# Nanobody variants against a MafI family immunity protein

The target is a MafI family immunity protein from Alteromonadales.

Target sequence: MSTTEKWKLISEELLAAYKLLPSDIKESDFGYSKEDFLHYLSVNELRLAMEELDGVMENNISPGVLFWEHMINAANLMNRPEHATKYERFKIAT

Starting nanobody, numbered sequentially like the target: EVQLVESGGGVVQPGGSLRLSCAASGSGFSVLFMYWYRQAAGIERELIATIFANGATDYVDSVKGRFTISRDNSENTMYLQMNSLRAEDTGLYYCAAWTLRGLEVDLYWGQGTLVTVSS

Modelled complex:
Amino acid sequence: MSTTEKWKLISEELLAAYKLLPSDIKESDFGYSKEDFLHYLSVNELRLAMEELDGVMENNISPGVLFWEHMINAANLMNRPEHATKYERFKIAT
Amino acid sequence: EVQLVESGGGVVQPGGSLRLSCAASGSGFSVLFMYWYRQAAGIERELIATIFANGATDYVDSVKGRFTISRDNSENTMYLQMNSLRAEDTGLYYCAAWTLRGLEVDLYWGQGTLVTVSS
Repeated sequence: MSTTEKWKLISEELLAAYKLLPSDIKESDFGYSKEDFLHYLSVNELRLAMEELDGVMENNISPGVLFWEHMINAANLMNRPEHATKYERFKIAT
Repeated sequence: EVQLVESGGGVVQPGGSLRLSCAASGSGFSVLFMYWYRQAAGIERELIATIFANGATDYVDSVKGRFTISRDNSENTMYLQMNSLRAEDTGLYYCAAWTLRGLEVDLYWGQGTLVTVSS
């Protein structure tokens, strides 16, 4: 799989997760935001985008199993097993 | 809402050049990133180039050094400059864009423009 194809797949997993966020989100204590997620994604900072997106949810009830499945898929495509393990735990706790 | 329209396809000899355009029409949106895809007969569609909101670009190996993706100052039109064309570049070329309207994201596709490289 080429770098461009991998980047596209990761971006689309993260965007699919993003689209599952509720409209009313309690603000993060550490300043994570939808705006910063979209910015990181737009400049191909995929790790920062993924981390920002999980941070957006820190003060919120889980958006559901599908959200975490997309996050796990993105983490696996990025070869980030620690992130994937964390997201598996969040998915199970849903 | 948002429409993407490709143009600039045609017939060219090997070693020739073409410039494709992708015009995005609509209002109240910005573009996160845009893609060029191509599809040869009997083959699955292939992503070939990406341009990000900040103007950074990425390409598949088969087109690196020959193709250049760019955007105009208004960011409503994207281009694909194709140089040193080969027979294997023949195919239908599409653009696609992830758009942003407020915090809402959407994906749009064009209908494609045909490129034929033959002697």

All structures and binding outcomes here are computed predictions, not measurements.

## 1. A53V

The binder's Ala53, in CDR2, shares a backbone-to-backbone hydrogen bond with target Ser42. What does valine do here?

Prediction: The variant is about level with the parent sequence, the best design so far, which stays unchanged. The bond persists while nearby contacts shift, probably because a backbone interaction depends little on the side chain.

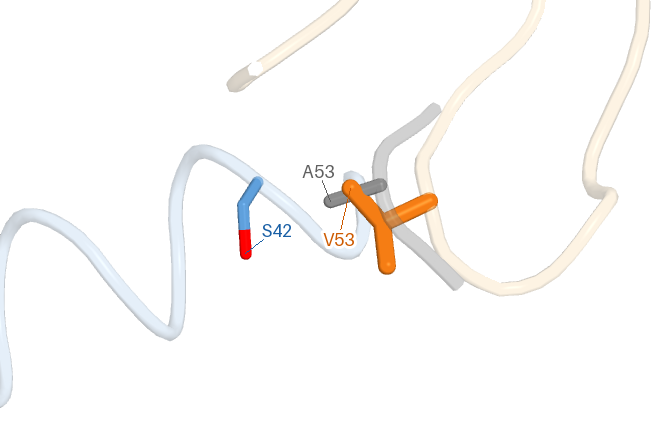
A53V beside target Ser42, with the old side chain gray, the new one orange and the target blue. In every panel, a dashed line is a polar contact in that particular model; the text follows the consensus of the predictions, so the two can differ.

## 2. W98N

Trp98 in the binder's CDR3 lies against target Glu12 and Leu15. How does asparagine compare?

Prediction: The mutation is expected to hurt badly and is dropped. Asn98 only grazes target Lys8 and Leu15, and binder Val105 loses target Lys19. In this parent sequence, the large ring seems to supply packing that a small amide cannot.

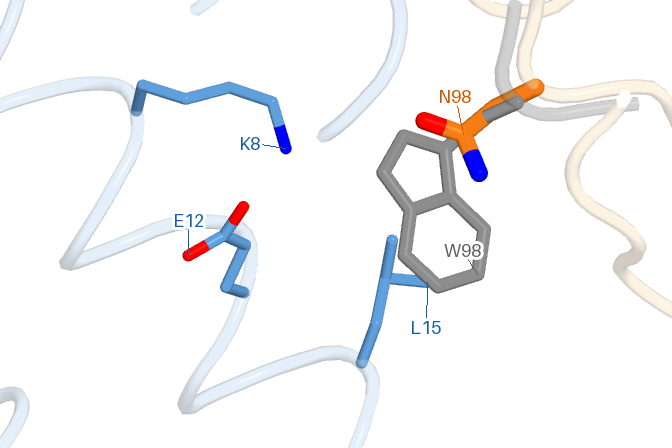
W98N with target Lys8, Glu12 and Leu15.

## 3. N54L/W98Q

Binder Asn54 in CDR2 touches target Val43, while Trp98 covers target Glu12 and Leu15. What if they become leucine and glutamine?

Prediction: This variant comes out far behind and is not kept. It cannot be placed reliably on the target, so contacts offer no explanation. Losing the ring may contribute, as with W98N, but the mutations cannot be separated.

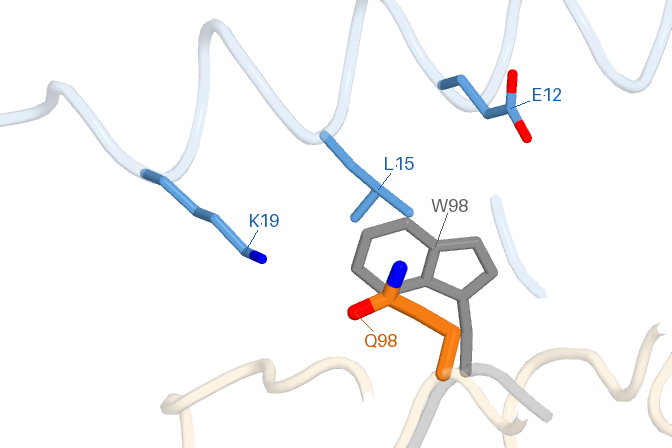
W98Q with target Glu12, Leu15 and Lys19.

## 4. Y59F/W98Y

The binder's Tyr59 in CDR2 only brushes target Thr4, and Trp98 rests on target Glu12 and Leu15. How do phenylalanine and tyrosine fare in their places?

Prediction: The pair comes out ahead and becomes the parent sequence. Phe59 remains peripheral, and Tyr98 keeps target Leu15. Binder Leu32 gains target Leu38 and binder Phe52 gains target Ser42, though other contacts lapse. A smaller ring at 98 may let the loops settle differently, but neither mutation can take sole credit.

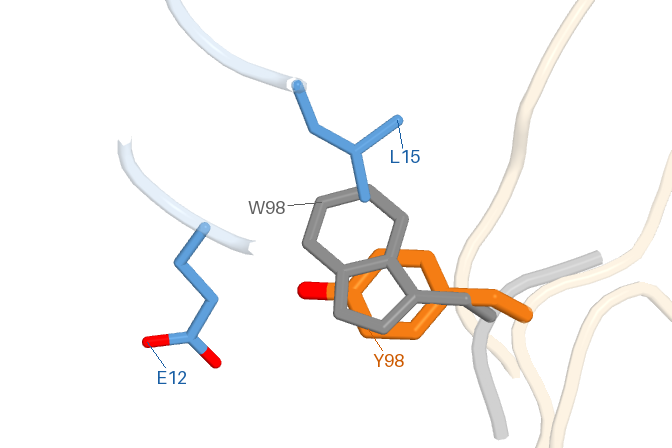
W98Y with target Glu12 and Leu15.

## 5. F52S/A53Q

In the binder's CDR2, Phe52 sits against target Trp7, Ser42 and Asn44, and Ala53 bonds to the target's Ser42 backbone. What follows from serine at 52 and glutamine at 53?

Prediction: Together they are expected to hurt, so neither is retained. Gln53 adds a hydrogen bond to target Ser42, but Ser52 hardly reaches the surface the ring covered. The lost packing probably outweighs the new bond.

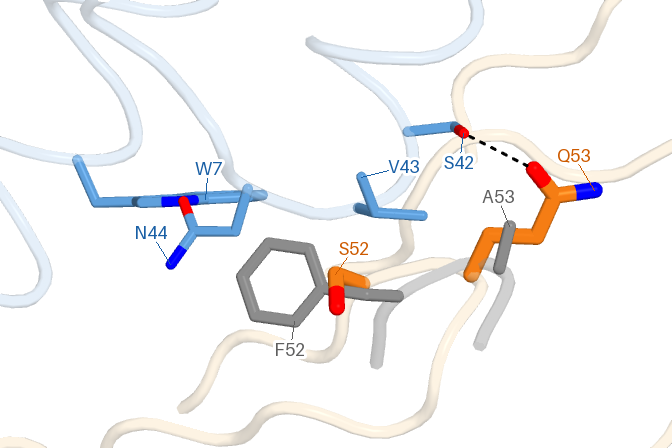
F52S/A53Q with target Trp7, Ser42, Val43 and Asn44.

## 6. T50V/V105N

Binder Thr50 in CDR2 skims target Thr4, and Val105 in CDR3 nestles against target Leu15 and Tyr18. What happens with valine at 50 and asparagine at 105?

Prediction: The variant falls far behind, and the parent sequence stands. Val50 meets target Trp7, while Asn105 trades the old packing for a backbone hydrogen bond to target Lys19. A polar amide may suit that hydrophobic patch poorly, though T50V could share the blame.

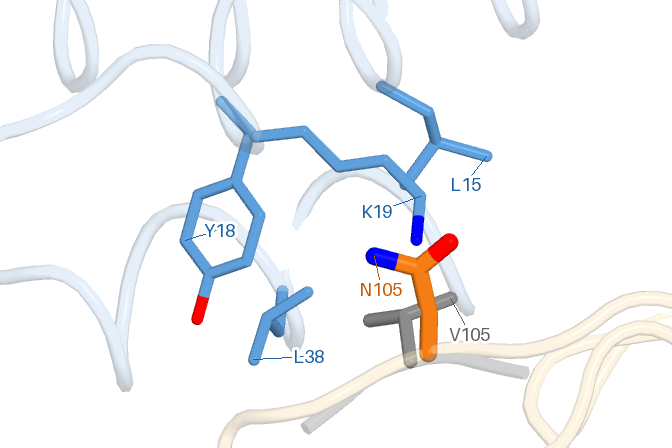
V105N with target Leu15, Tyr18, Lys19 and Leu38.

## 7. T50K/D58N

Target Thr4 has a light contact with binder Thr50 and a hydrogen bond with binder Asp58. What if these CDR2 residues become lysine and asparagine?

Prediction: This pair comes out behind and is set aside. Lys50 bonds to target Ser11, and Asn58 keeps its bond while touching target Trp7, but binder Phe52 loses target Ser42. The added length or more positive net charge might be responsible; the contacts do not settle it.

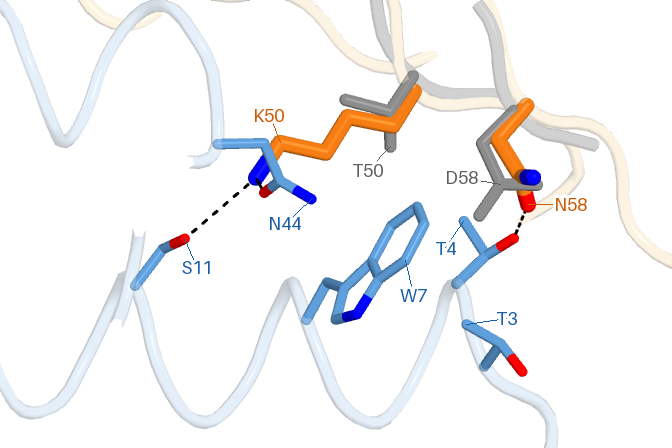
T50K/D58N with target Thr3, Thr4, Trp7, Ser11 and Asn44.

## 8. L32H

Leu32 in the binder's CDR1 leans on target Leu38 and Ser42. How does histidine fare there?

Prediction: It is expected to hurt greatly, so leucine stays. No dependable model of the complex emerges. A plausible reason is that a rigid, polar ring fits poorly against the target's nonpolar Leu38.

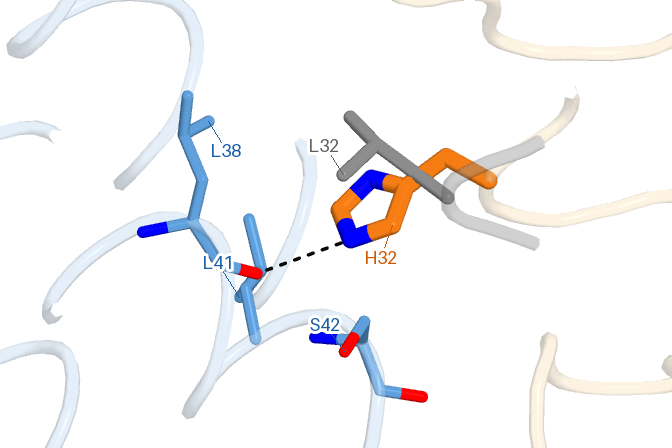
L32H with target Leu38, Leu41 and Ser42.

## 9. Y98N/V105L

The binder's Tyr98 and Val105 both contact target Leu15, and Val105 also meets target Tyr18. What do asparagine at 98 and leucine at 105 bring?

Prediction: The variant lands far behind and is discarded. Its position on the target is uncertain. Changing both partners of target Leu15 at once may disrupt CDR3 packing, but each mutation's share is unknown.

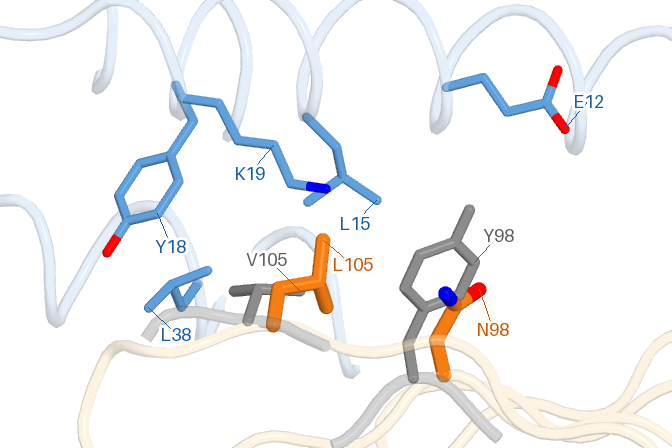
Y98N/V105L with target Glu12, Leu15, Tyr18, Lys19 and Leu38.

## 10. A56D

Ala56 in the binder's CDR2 has no consistent contact with the target. What is the effect of aspartate?

Prediction: The mutation is expected to help and joins the parent sequence. Asp56 lies against target Asn44 and hydrogen-bonds to it, as suits a carboxylate beside an amide. Binder Phe33, Tyr98 and Val105 also gain target Leu15, Glu12 and Lys19, respectively, so the benefit may come partly from a closer overall fit.

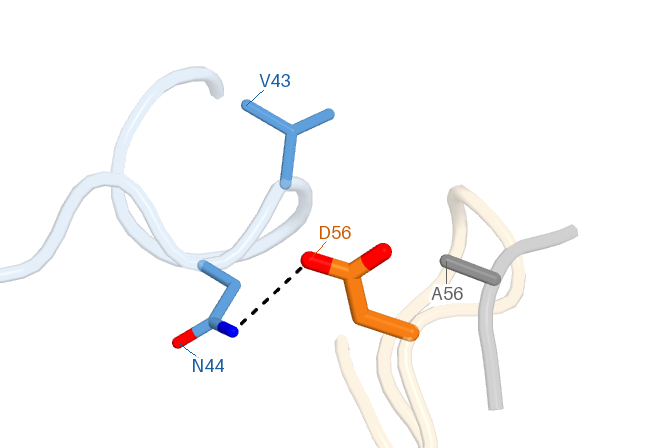
A56D with target Val43 and Asn44.

## 11. S30K/L103G

Binder Ser30 in CDR1 has no lasting target contact. Leu103 in CDR3 touches target Lys34 and Glu35 and bonds through its backbone to target Tyr18. What if they become lysine and glycine?

Prediction: Little changes, and the parent sequence is retained. Lys30 finds no stable partner, and Gly103 gives up the packing but keeps the backbone bond. The leucine side chain apparently adds little against these charged residues.

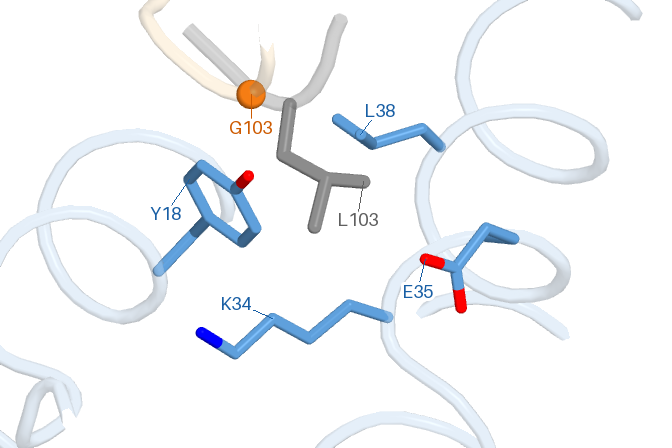
L103G with target Tyr18, Lys34, Glu35 and Leu38.

## 12. D58H

The binder's Asp58 now contacts target Thr3, Thr4 and Trp7, with hydrogen bonds to Thr4. How does histidine compare?

Prediction: Histidine comes out behind, so aspartate remains. His58 still touches target Thr4 and Trp7, but bonds to target Asn44 instead. The bulkier ring may fit the start of this helix less well, a place where small acidic groups are often favorable.

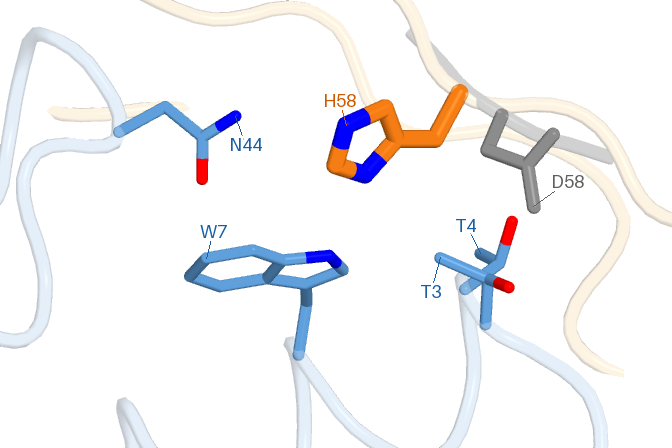
D58H with target Thr3, Thr4, Trp7 and Asn44.

## 13. F52Y/D58N

Binder Phe52 fits among target Trp7, Ser42, Asn44 and Leu46, while binder Asp58 bonds to target Thr4. What comes of tyrosine at 52 and asparagine at 58?

Prediction: The result is roughly a tie, leaving the parent sequence as it is. Tyr52 leaves target Trp7 and Leu46, touches target Val43 and bonds to target Asn44. Asn58 stays against target Thr4 and Trp7 without hydrogen bonds. These similarly shaped replacements may each be tolerated, or their effects may cancel.

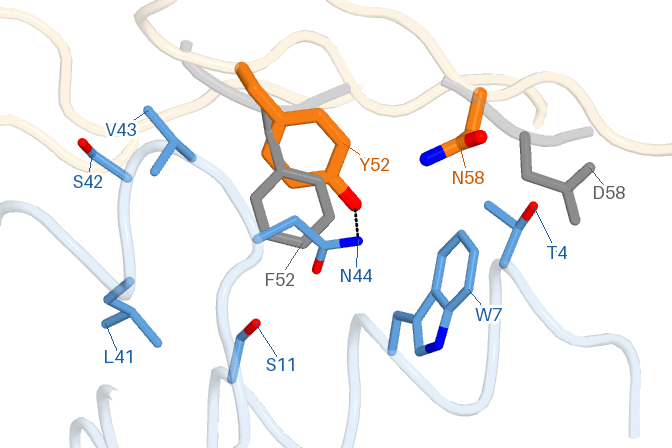
F52Y/D58N with target Thr4, Trp7, Ser11, Leu41, Ser42, Val43 and Asn44.

## 14. D56L/F59H

The binder's Asp56 bonds to target Asn44, and its Phe59 just reaches target Thr4. What do leucine and histidine do in their places?

Prediction: The variant runs about even and is not adopted. Leu56 merely brushes target Val43, and His59 stays marginal. The bond to target Asn44 disappears along with some packing elsewhere, which suggests it is dispensable. The contacts do not explain why these losses cost so little.

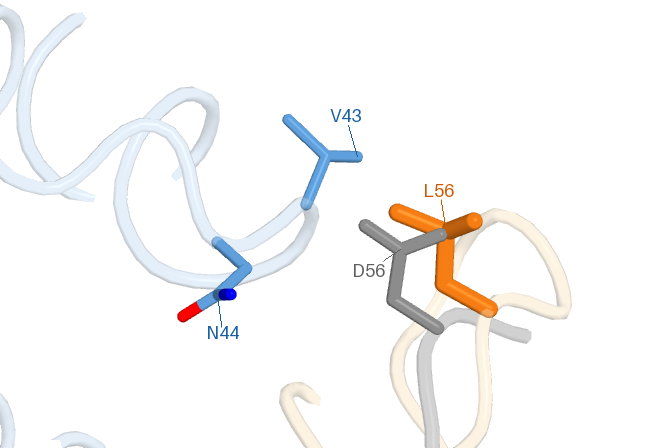
D56L with target Val43 and Asn44.

## 15. F52R/D56L

Binder Phe52 and Asp56 both meet target Asn44, with the ring also against target Trp7, Ser42 and Leu46. What if arginine takes position 52 and leucine 56?

Prediction: The combination is expected to hurt severely and is left out. It yields no trustworthy arrangement on the target. Since D56L is tolerated in variant 14, the likelier cause is arginine, which puts a flexible, charged chain into a partly hydrophobic site.

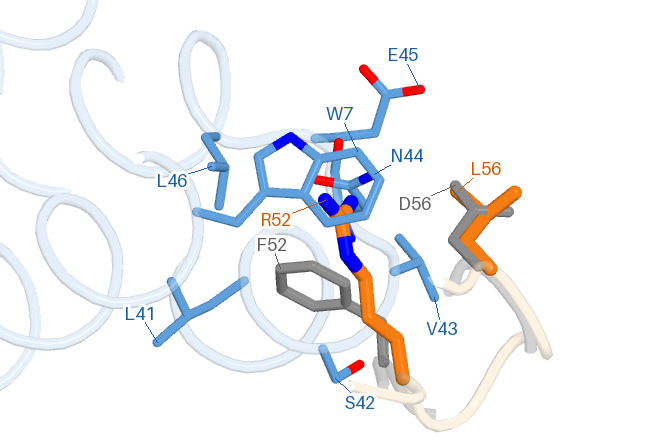
F52R/D56L laid onto the parent sequence's pose, with target Trp7, Leu41, Ser42, Val43, Asn44, Glu45 and Leu46.

## 16. D56Y/Y98K

Binder Asp56 bonds to target Asn44, while binder Tyr98 bonds to target Glu12 and rests on Glu12 and Leu15. How do tyrosine at 56 and lysine at 98 perform?

Prediction: They come out far behind, and neither carries forward. Tyr56 scarcely meets target Asn44. Lys98 keeps target Leu15 but forms no salt bridge with target Glu12, despite the opposite charge. Weakening contacts in both loops together may explain the drop.

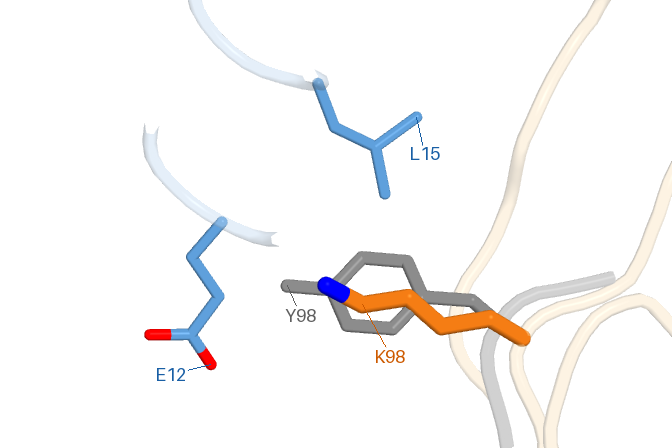
Y98K with target Glu12 and Leu15.

## 17. Y35D/D58S

Tyr35 in the binder's CDR1 lies along target Lys8, and binder Asp58 engages target Thr3, Thr4 and Trp7. What happens with aspartate at 35 and serine at 58?

Prediction: These mutations are expected to hurt, and the parent sequence holds. Asp35 forms a salt bridge with target Lys8, but Ser58 retains only packing against target Thr4. Binder Phe33, Leu47 and Thr50 also lose contacts, apparently more than the charge pair repays.

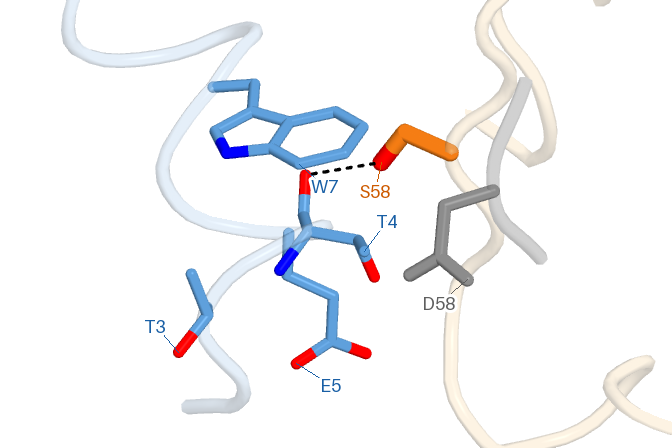
D58S with target Thr3, Thr4, Glu5 and Trp7.

## 18. V31I/T57S

Binder Val31 in CDR1 has no regular target partner, and Thr57 in CDR2 lightly touches target Trp7. What if they become isoleucine and serine?

Prediction: The variant comes out ahead and takes over as the parent sequence. Neither residue gains a contact, and binder Leu47 loses target Thr4, so the contacts leave the gain unexplained. An effect on loop shape is possible.

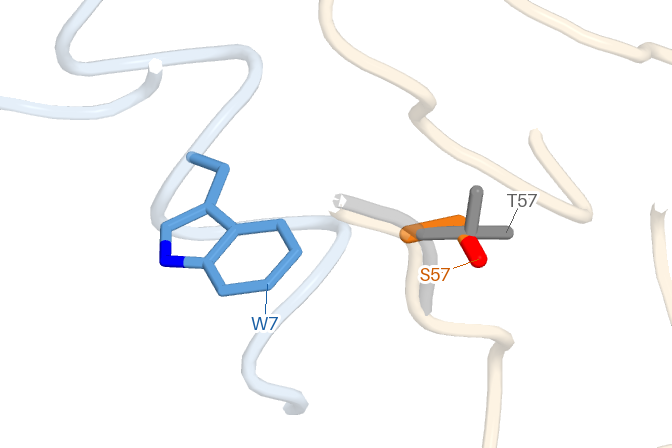
T57S with target Trp7.

## 19. Y98N

The binder's Tyr98 still bonds to target Glu12 and lies against Glu12 and Leu15. What does asparagine alone do in this parent sequence?

Prediction: It makes little difference, and tyrosine is kept. Asn98 loses target Glu12 but packs against target Leu15, which it only grazes in variant 2. The mutations accumulated since then may make the interface less dependent on a ring here.

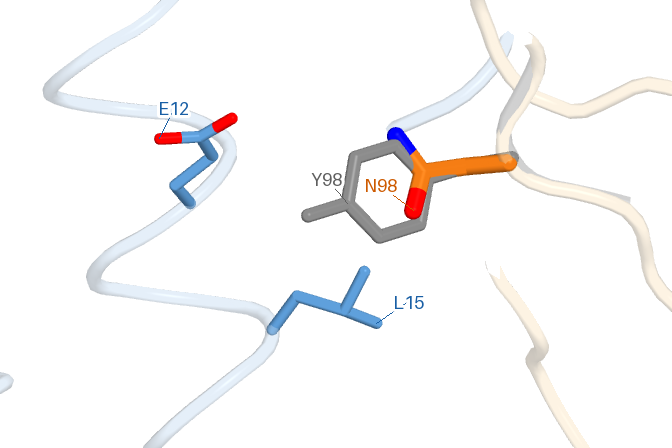
Y98N with target Glu12 and Leu15.

## What does this target want from a binder?

The best design overall is variant 18, carrying V31I/A56D/T57S/Y59F/W98Y. It comes out far ahead of the start in the prediction, and its interface is modelled with confidence.

Final sequence: EVQLVESGGGVVQPGGSLRLSCAASGSGFSILFMYWYRQAAGIERELIATIFANGDSDFVDSVKGRFTISRDNSENTMYLQMNSLRAEDTGLYYCAAYTLRGLEVDLYWGQGTLVTVSS

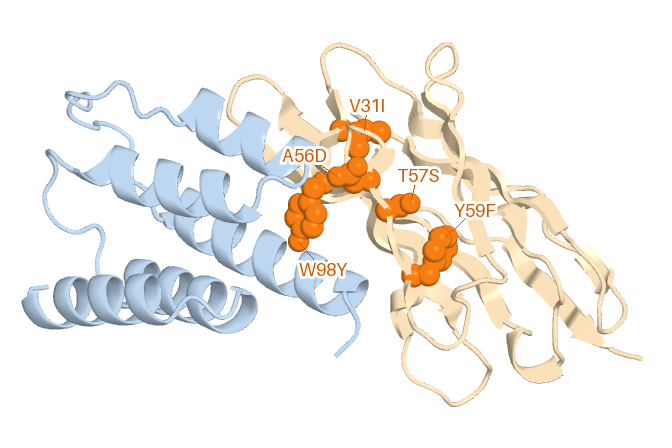
The whole final complex, with the target pale blue, the binder pale orange and the side chains that differ from the start as orange spheres.

The predictions favor nonpolar packing on the target's helices: binder Leu32 and Leu100 against target Leu38, and binder Phe33 and Val105 around target Leu15. Binder positions 33 and 100 are never varied, so their roles rest on modelled contacts alone. Tyrosine suits binder position 98, spanning target Glu12 and Leu15, although the need for a ring depends on the surrounding sequence.

In CDR2, the predictions favor an aromatic residue at 52, between target Trp7 and Asn44, and a compact polar one at 58, with aspartate bonding to target Thr4. Aspartate at 56 is preferred to alanine, though leucine is tolerated alongside F59H. Binder positions 53 and 103 hydrogen-bond through their backbones and appear less demanding about side chains. Ile31 and Ser57 are favored as a pair, for unclear reasons.

The predictions argue against histidine at binder position 32 or 58 and, on the evidence of paired mutations only, against serine or arginine at 52, lysine at 98 and replacing Thr50 or Val105. Variants that gain a hydrogen bond or salt bridge while giving up established packing generally come out behind.